# A nanobody against a lectin-like protein from Colletotrichum higginsianum

Our target is the protein annotated "similar to lectin, partial" (accession CCF41523), or possibly one domain of it.

Target sequence: MRSTLMITAVVGLFMGSVWSQSQTPDGSCGGINKFLCNNPAFGSCCSSSGYCGTGMDYCGQGCQATFSNSTTSCMTKPPSSNGNCGGAENITCSGGPYDGSCCSKYGFCGKTASFCSTLGGCQAEFGAACTLP

Starting nanobody, numbered sequentially like the target: EVQLVESGGGLVQTGDSLRLSCAASGSTSGISATAWFRQAPGKQRELVARVVSSGETYYADFAKVRFTISRDTAKQTVYLQMSSLRPEDTAVYYCAVSKKGARYWGQGTQVTVSS

Computed backbone of the complex, before any changes:
């Protein structure tokens, strides 16, 4: 079950070179068809659900950079939509439903001392300012 | 959850007009766009027209002249006015909404255009 690999390999234009991803015809992206959000009619960010759009719902946490218009289309520090923070996606507690929360050393947004204490390992980069112990 | 109900399909003759309706109910807050798609037998589903919440519209090339999408926000209803129908317009027509980065579909309404 692997149609996108076959498209790349079978095109007969043997491109160890650049394989163009297909522009989205309908605003879908990624998934089995591998469509790219480079059609201005639909927006530049591929959401985690596989649809092109703009704003936090598409460019925020879960944005699929591979299928977005460019590597800078997804937010570099997306606001947390589920209370997670830090990690490889650089998720921040700031700017979304968890705004004002600190990022704990375990990667969770919260406002109590267990999240915000500098000595406890609060991640100042991914949330509200950490507080002295 | 958002629910979509299409209506207005049927059997018509070449040259006729139809107006399709898509009524949205349930969790309708946060809808950023509504679109019509169609799927002919043996073909992939394709975009017909789309209207975003600001009112801006987009049409597929085959639809630009003959079809018009419009929205009645008070009734939570989006329409597709189809004119000068042709046999190649025969398809199941689906309404879809964009909400929170996802897409939600109605069950579709059949349009059949006889020659």
């Amino acid at each position: 079950m692997r149609s996108t690999l076959m498209i790349t390999a079978v095109v007969g234009l043997f491109m160890g070179s650049v394989w163009s991803q297909s522009q989205t015809p309908d605003g879908s992206c990624g998934g089995i068809n591998k469509f790219l959000c480079n059609n201005p009619a639909f927006g530049s960010c591929c959401s985690s659900s596989g649809y092109c759009g703009t704003g936090m719902d598409y460019c925020g946490q879960g944005c699929q950079a591979t299928f977005s218009n460019s590597t800078t289309s997804c937010m570099t520090k997306p606001p947390s939509s589920n209370g997670n923070c830090g990690g490889a996606e650089n998720i921040t507690c700031s700017g979304g439903p968890y705004d004002g929360s600190c990022c704990s050393k375990y990667g969770f947004c919260g406002k109590t001392a267990s999240f915000c204490s500098t000595l406890g390992g609060c991640q100042a980069e991914f949330g509200a300012a950490c507080t002295l112990p | 959850e958002v629910q979509l109900v299409e209506s207005g399909g049927g059997l018509v003759q070449t040259g006729d007009s139809l107006r399709l309706s898509c009524a949205a109910s349930g969790s309708t807050s946060g809808i950023s766009a509504t679109a019509w798609f169609r799927q002919a037998p043996g073909k992939q589903r394709e975009l017909v027209a789309r209207v975003v919440s600001s009112g801006e519209t987009y049409y597929a090339d085959f639809a630009k002249v003959r079809f018009t999408i419009s929205r009645d926000t008070a009734k939570q209803t989006v329409y597709l006015q189809m004119s000068s129908l042709r046999p190649e317009d025969t398809a199941v027509y689906y309404c879809a909404v964009s909400k929170k980065g996802a897409r939600y579909w109605g069950q579709g309404t059949q349009v059949t255009v006889s020659s």

Every structure and effect here comes from a computed model of the interface, and none has been measured.

## CDR2 and CDR3

We begin with three replacements in the binder: arginine 50 to tryptophan, tyrosine 58 to valine and lysine 100 to arginine. This variant's predicted engagement with the target intensifies.

In CDR2, Arg50 donates a hydrogen bond to the backbone of target Ala41 and rests against target Phe42. Trp50 gives up the bond but keeps the Phe42 contact, a natural job for a broad aromatic ring. Val58 still meets Ala41. In CDR3, Lys100 only grazes target Asp57, whereas Arg100 settles against it, positive beside negative. Binder Gly101 also gains a backbone hydrogen bond to target Tyr58. We cannot divide the credit, but all three replacements go into our template, the best design so far.

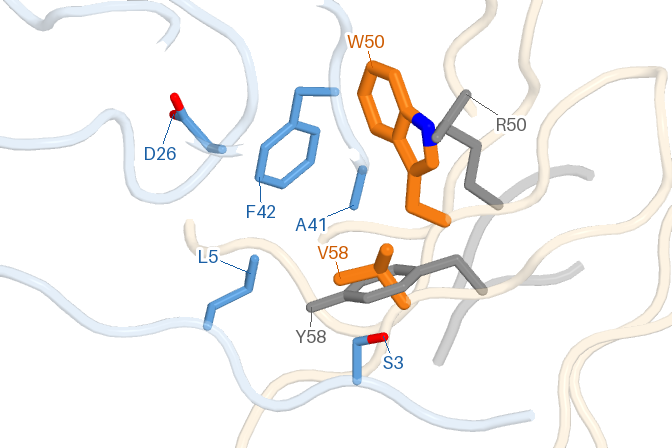
Arginine 50 to tryptophan and tyrosine 58 to valine near target Asp26, Ala41 and Phe42, with old side chains gray, new ones orange and target residues blue. Here and below, any dashes link polar atoms that lie close in one sampled model; a bond that most other predictions lack is treated as absent in the text.

Next, changing glycine 101 to phenylalanine and arginine 103 to lysine seems, in the model, to diminish affinity sharply. In the template, the backbone of Gly101 bonds to target Ser47 and Tyr58, while Arg103 bonds to the backbone of target Asp26 and lies against target Tyr51. The variant cannot be placed reliably. A ring may crowd position 101, and lysine keeps the charge but lacks arginine's flat guanidinium group; either could matter.

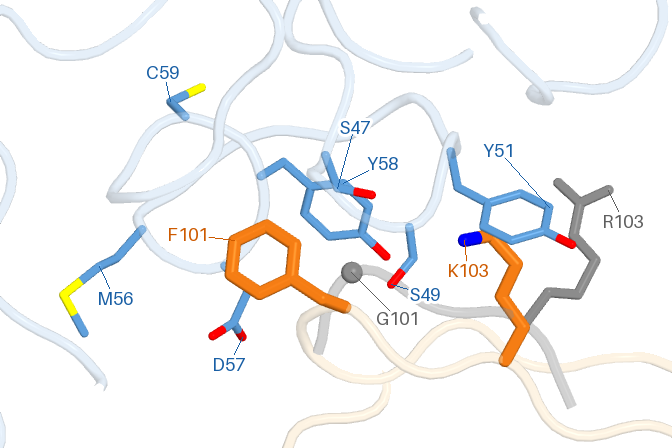
Glycine 101 to phenylalanine and arginine 103 to lysine, overlaid on the template's pose near target Ser47, Tyr51 and Tyr58.

Back in CDR2, we evaluate threonine 57 to alanine, which neither helps nor hurts predicted binding. Neither side chain makes a lasting contact with the target, so the hydroxyl appears dispensable. The template keeps its threonine.

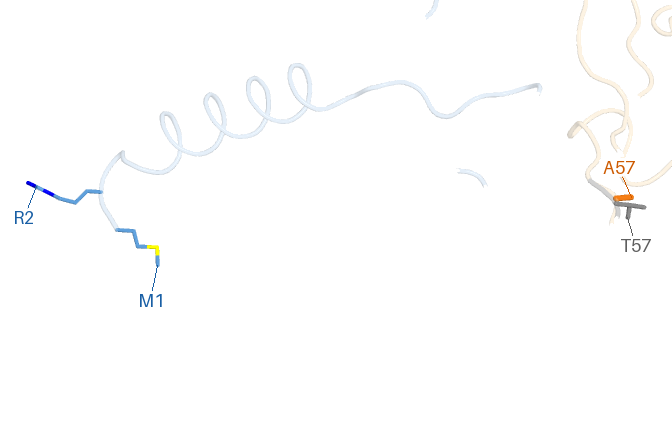
Threonine 57 to alanine, with target Met1 and Arg2.

## CDR1 and the other loops

Here's what serine 32 to arginine, with tyrosine 59 to lysine, does to this binder: it lowers predicted affinity greatly. Ser32, in CDR1, just brushes target Tyr58, and binder Tyr59 has no consistent partner on the target. Those sparse contacts don't explain why the model loses its grip on the complex, and we keep the template.

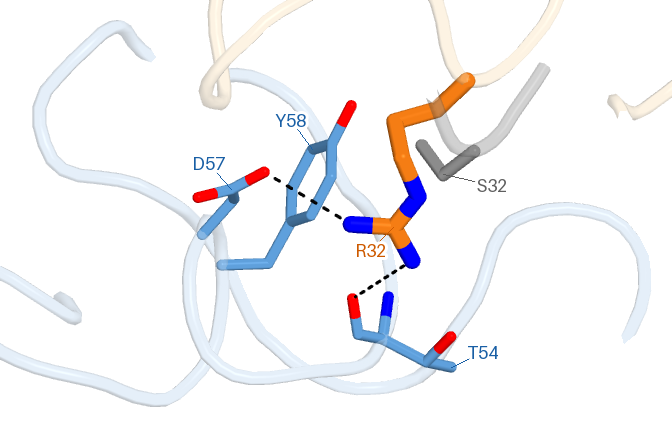
Serine 32 to arginine, near target Thr54, Asp57 and Tyr58.

With serine 32 to methionine and alanine 102 to valine in place, the binder is expected to bind much worse. Ala102, in CDR3, sits lightly against target Ser49, Tyr51 and Tyr58. A branched side chain there might disturb the bonds made by its neighbours, Gly101 and Arg103. But the variant's position is uncertain, and the methionine could equally be responsible.

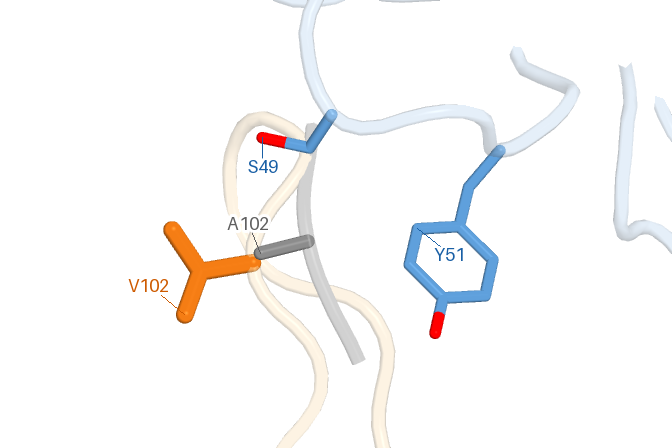
Alanine 102 to valine, overlaid on the template's pose beside target Ser49 and Tyr51.

For the variant combining valine 58 to glutamine, glycine 101 to leucine and arginine 103 to tryptophan, computed affinity falls far below the template's. It puts a polar group by target Ala41, adds bulk where the binder's backbone approaches target Ser47, and removes the arginine that bonds to target Asp26. No dependable complex emerges to tell these effects apart.

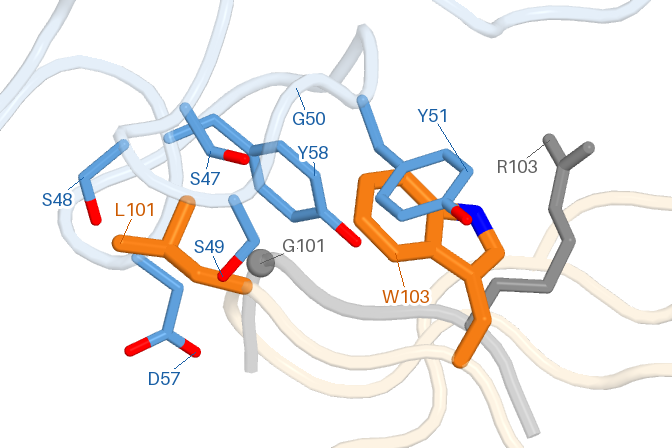
Glycine 101 to leucine and arginine 103 to tryptophan, overlaid on the template's pose near target Ser47, Tyr51 and Tyr58.

Now take serine 32 to lysine, tyrosine 59 to phenylalanine and arginine 100 to serine. Predicted engagement fades badly, and the model no longer settles on an arrangement. The clearest contact at stake is that of Arg100 with target Asp57, since serine has neither the reach nor the charge. The other two replacements remain suspects as well.

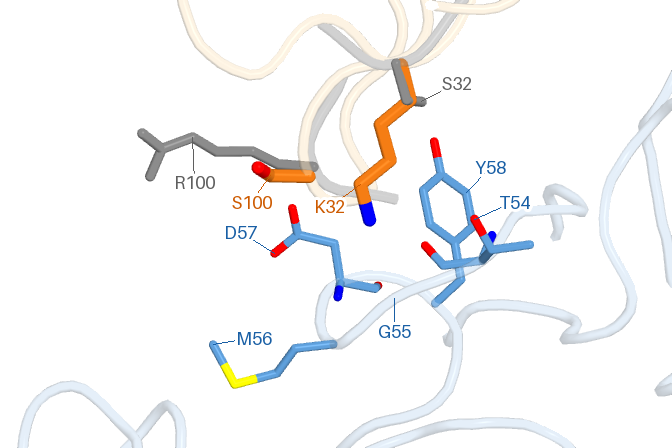
Arginine 100 to serine and serine 32 to lysine, overlaid on the template's pose near target Asp57 and Tyr58.

## CDR3 and its surroundings

Arginine 103 to methionine, on its own, seems to diminish modelled affinity severely. Methionine is long and could in principle lie along target Tyr51, but it has no charge and cannot donate the hydrogen bond to the backbone of target Asp26. The binder's placement becomes unreliable. Because this is a single replacement, we can say that the template depends on this position, probably through the guanidinium group.

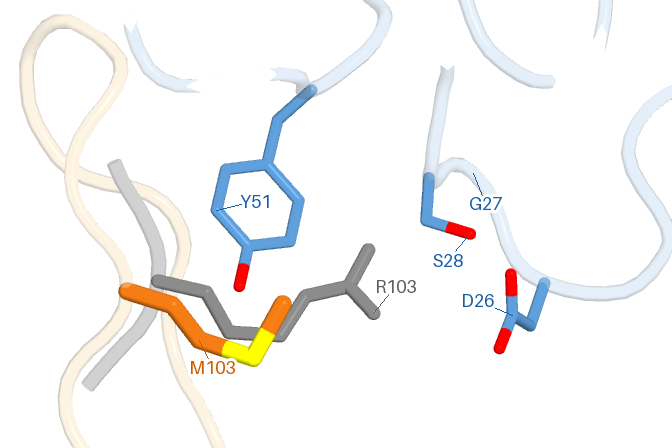
Arginine 103 to methionine, overlaid on the template's pose near target Asp26 and Tyr51.

We then evaluate glycine 101 to valine alone, which greatly hurts predicted binding. Glycine's bonds to target Ser47 and Tyr58 come from its backbone, so you might think any residue could make them. Yet with valine the model finds no convincing fit. The likely lesson is that this close approach needs glycine's small size, or the backbone angles that glycine adopts most easily.

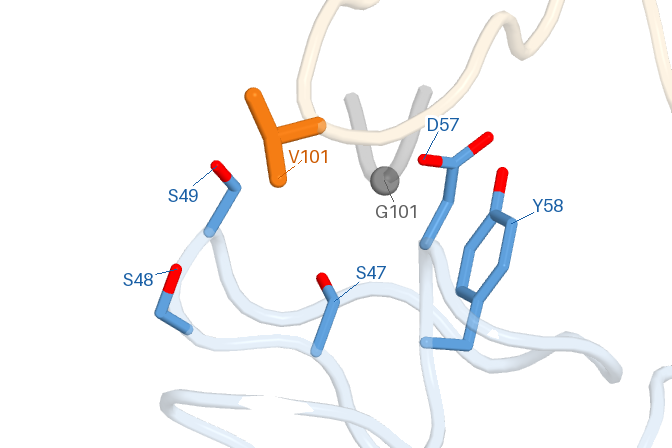
Glycine 101 to valine, overlaid on the template's pose near target Ser47, Ser49 and Tyr58.

What do valine 58 to isoleucine, arginine 100 to valine and glycine 101 to threonine do together? They lower computed affinity steeply, leaving the geometry unresolved. Isoleucine is a modest change beside target Ala41, but Val100 offers target Asp57 no charge. Threonine is branched like the valine we just saw at 101, so it may be enough to explain the drop.

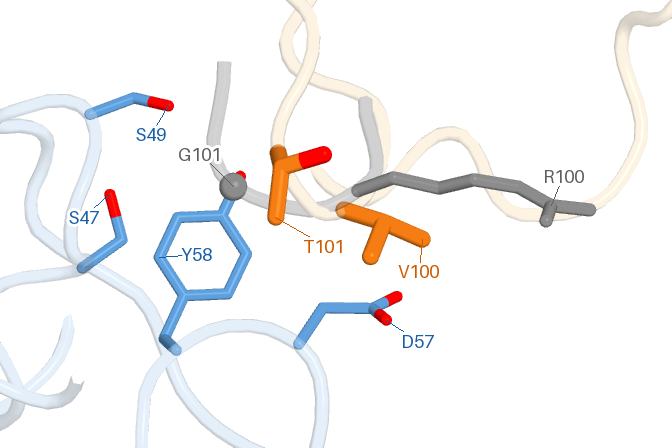
Glycine 101 to threonine and arginine 100 to valine, overlaid on the template's pose near target Ser47, Asp57 and Tyr58.

Given serine 32 to valine and arginine 100 to tyrosine, the binder plausibly binds much worse, according to the model. Valine adds a small hydrophobic group near target Tyr58, and tyrosine takes away the positive charge next to target Asp57. We have no trustworthy new contacts to inspect, but this is another setback in which Arg100 is missing.

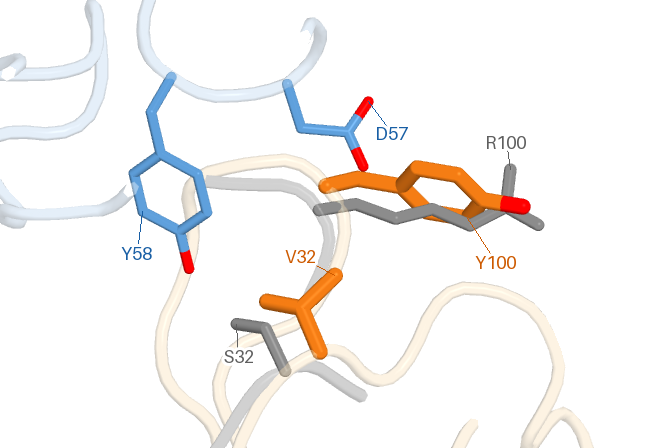
Arginine 100 to tyrosine and serine 32 to valine, with target Asp57 and Tyr58.

For serine 32 to isoleucine, threonine 57 to glutamine and alanine 102 to leucine, predicted affinity falls a long way. The docking is again doubtful. Binder position 57 has no steady contact to lose, while the other two lie near target Tyr58. Both attempts to enlarge Ala102 go badly, which suggests limited room, though both also change position 32.

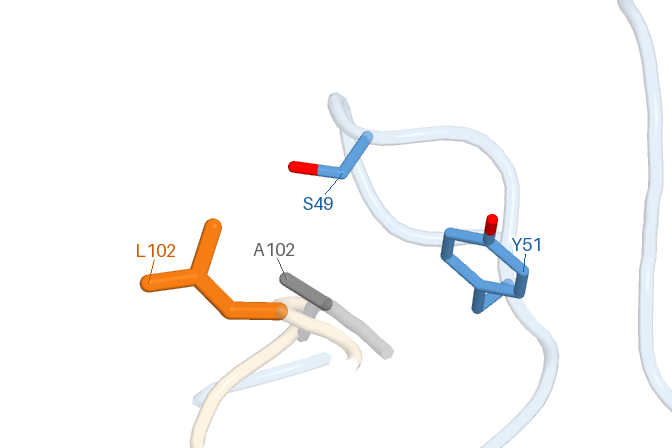
Alanine 102 to leucine, overlaid on the template's pose beside target Ser49 and Tyr51.

## Around target Tyr58 and Phe42

With serine 98 to aspartate, in CDR3, the binder's modelled engagement intensifies. Both side chains only skim target Tyr58, so direct contact doesn't explain the gain. The differences lie elsewhere: binder Ser32 now forms a hydrogen bond to target Tyr58, and binder Val58 loosens from target Ala41. Perhaps the aspartate subtly repositions the loops. We carry Asp98 forward in the template.

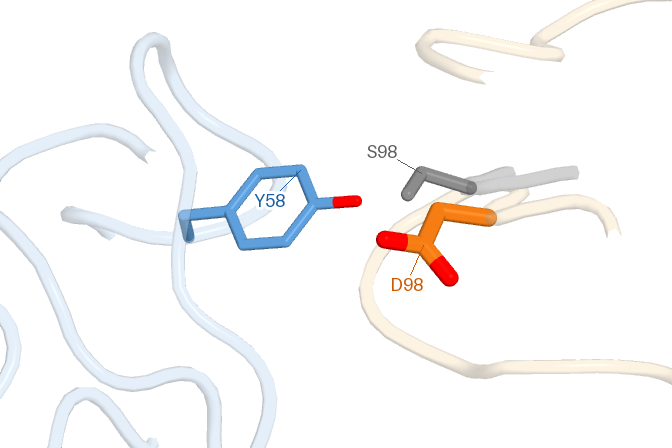
Serine 98 to aspartate, beside target Tyr58.

On this template, serine 32 to valine with valine 58 to tyrosine seems to enhance predicted affinity. Val32 trades the hydrogen bond for nonpolar contact with target Tyr58. At binder position 58, valine hardly reaches target Ala41 and Phe42, but the restored tyrosine lies against both. Either replacement may drive the gain, and both join the template.

Notice that Val32 also appears in the unsuccessful variant with Tyr100. That points toward the loss of Arg100 as the problem there, although the background differs too.

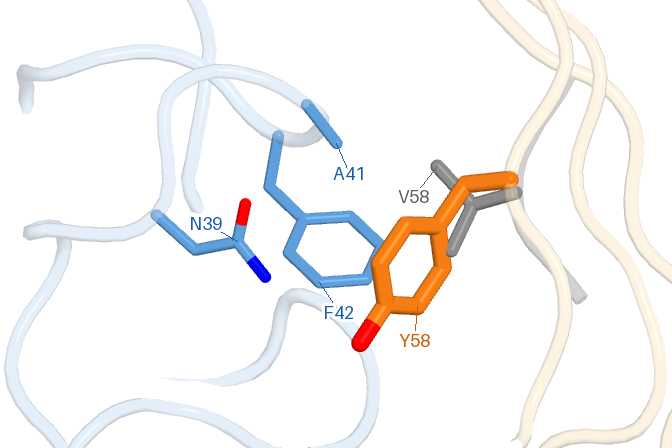
Valine 58 to tyrosine, near target Asn39, Ala41 and Phe42.

## Contacts of CDR2 and CDR3

We evaluate valine 52 to arginine, tyrosine 58 to alanine and arginine 103 to tyrosine, which together hurt predicted binding heavily. Val52 is only at the fringe of target Ala41, and Ala58 gives up the ring covering that residue and Phe42. Tyr103 might stack with target Tyr51, but it cannot reproduce arginine's charged end. The model offers no credible complex, so the template stands.

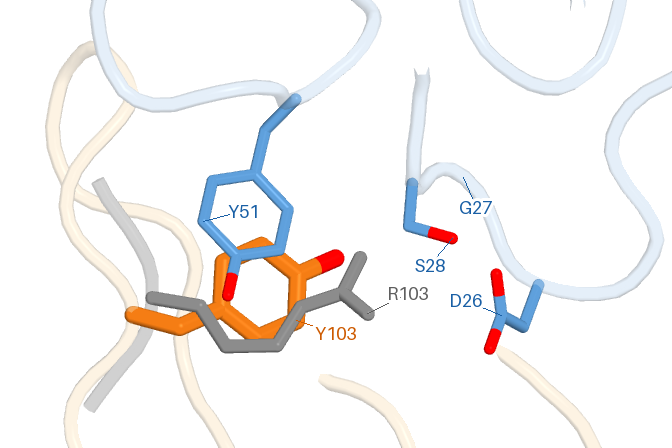
Arginine 103 to tyrosine, overlaid on the template's pose near target Asp26 and Tyr51.

Here is what tyrosine 58 to glutamine, glycine 101 to proline and arginine 103 to threonine do: they lower expected affinity drastically. Glutamine removes the aromatic surface facing target Phe42. Proline restricts the backbone and has no amide hydrogen to donate, and threonine is probably too short to reach target Asp26. Any of these could account for the ill-defined placement.

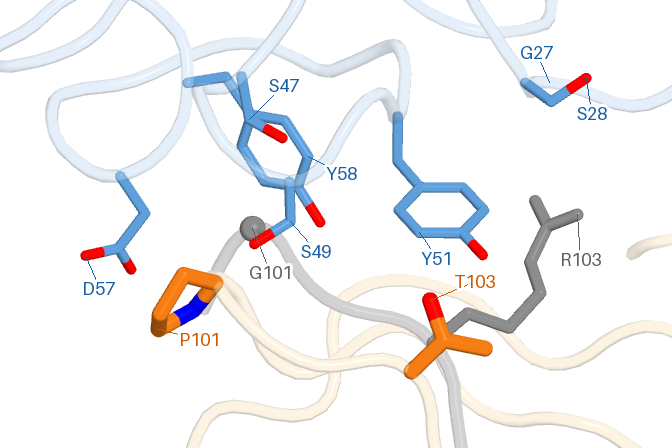
Glycine 101 to proline and arginine 103 to threonine, overlaid on the template's pose near target Ser47, Tyr51 and Tyr58.

With aspartate 98 to tyrosine, glycine 101 to arginine and arginine 103 to leucine, the binder is predicted to bind far worse. Asp98 lightly borders target Tyr51, Cys52 and Tyr58, and we cannot tell where its replacement would go. The new arginine at 101 evidently doesn't make up for losing both the glycine and Arg103.

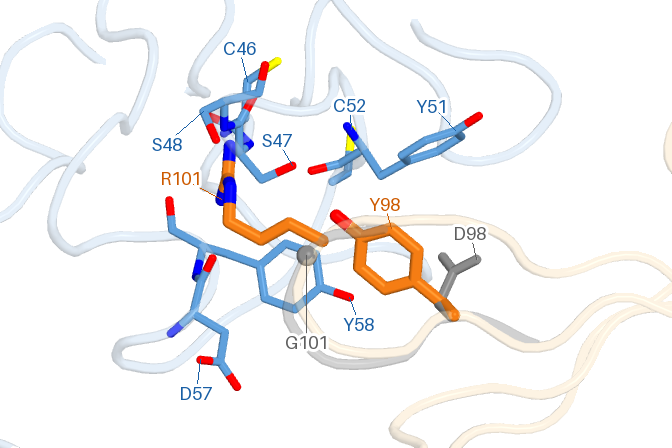
Glycine 101 to arginine and aspartate 98 to tyrosine, overlaid on the template's pose near target Ser47, Tyr51, Cys52 and Tyr58.

## What this target wants

The best design carries four net replacements: serine 32 to valine, arginine 50 to tryptophan, serine 98 to aspartate and lysine 100 to arginine. Its predicted binding is far better than the starting nanobody's, though the modelled interface is only moderately certain.

Final sequence: EVQLVESGGGLVQTGDSLRLSCAASGSTSGIVATAWFRQAPGKQRELVAWVVSSGETYYADFAKVRFTISRDTAKQTVYLQMSSLRPEDTAVYYCAVDKRGARYWGQGTQVTVSS

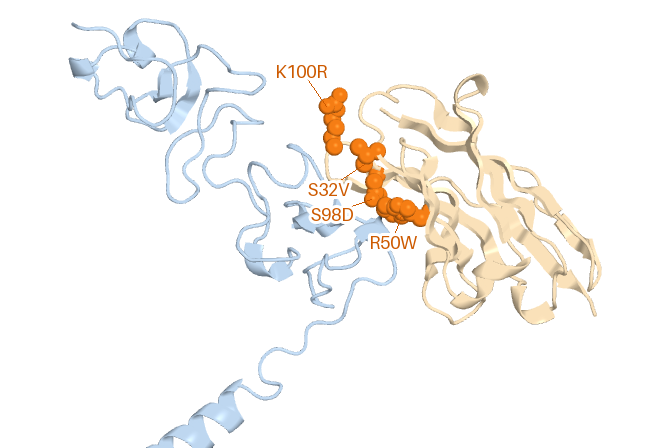
The final complex, with the target pale blue, the binder pale orange and side chains that differ from the start as orange spheres.

Above all, the predictions favor keeping two CDR3 residues: Gly101, for backbone bonds to target Ser47 and Tyr58, and Arg103, for target Asp26 and Tyr51. With less direct evidence, they favor arginine at 100 facing target Asp57, and a small alanine at 102. Aspartate at 98 helps in the model, apparently indirectly.

Elsewhere they favor aromatic and nonpolar surfaces: binder Trp50 and Tyr58 over the target's Ala41–Phe42 helix, and Val32 against target Tyr58. Framework residues Phe37 and Leu47, never varied, support the interface at target Asp26, with Leu47 also reaching Phe42.

What the predictions discourage is adding a side chain at 101 or replacing Arg103. Removing the positive charge at 100, enlarging 102 and putting long side chains at 32 also look risky, although we see those only in combination with other replacements.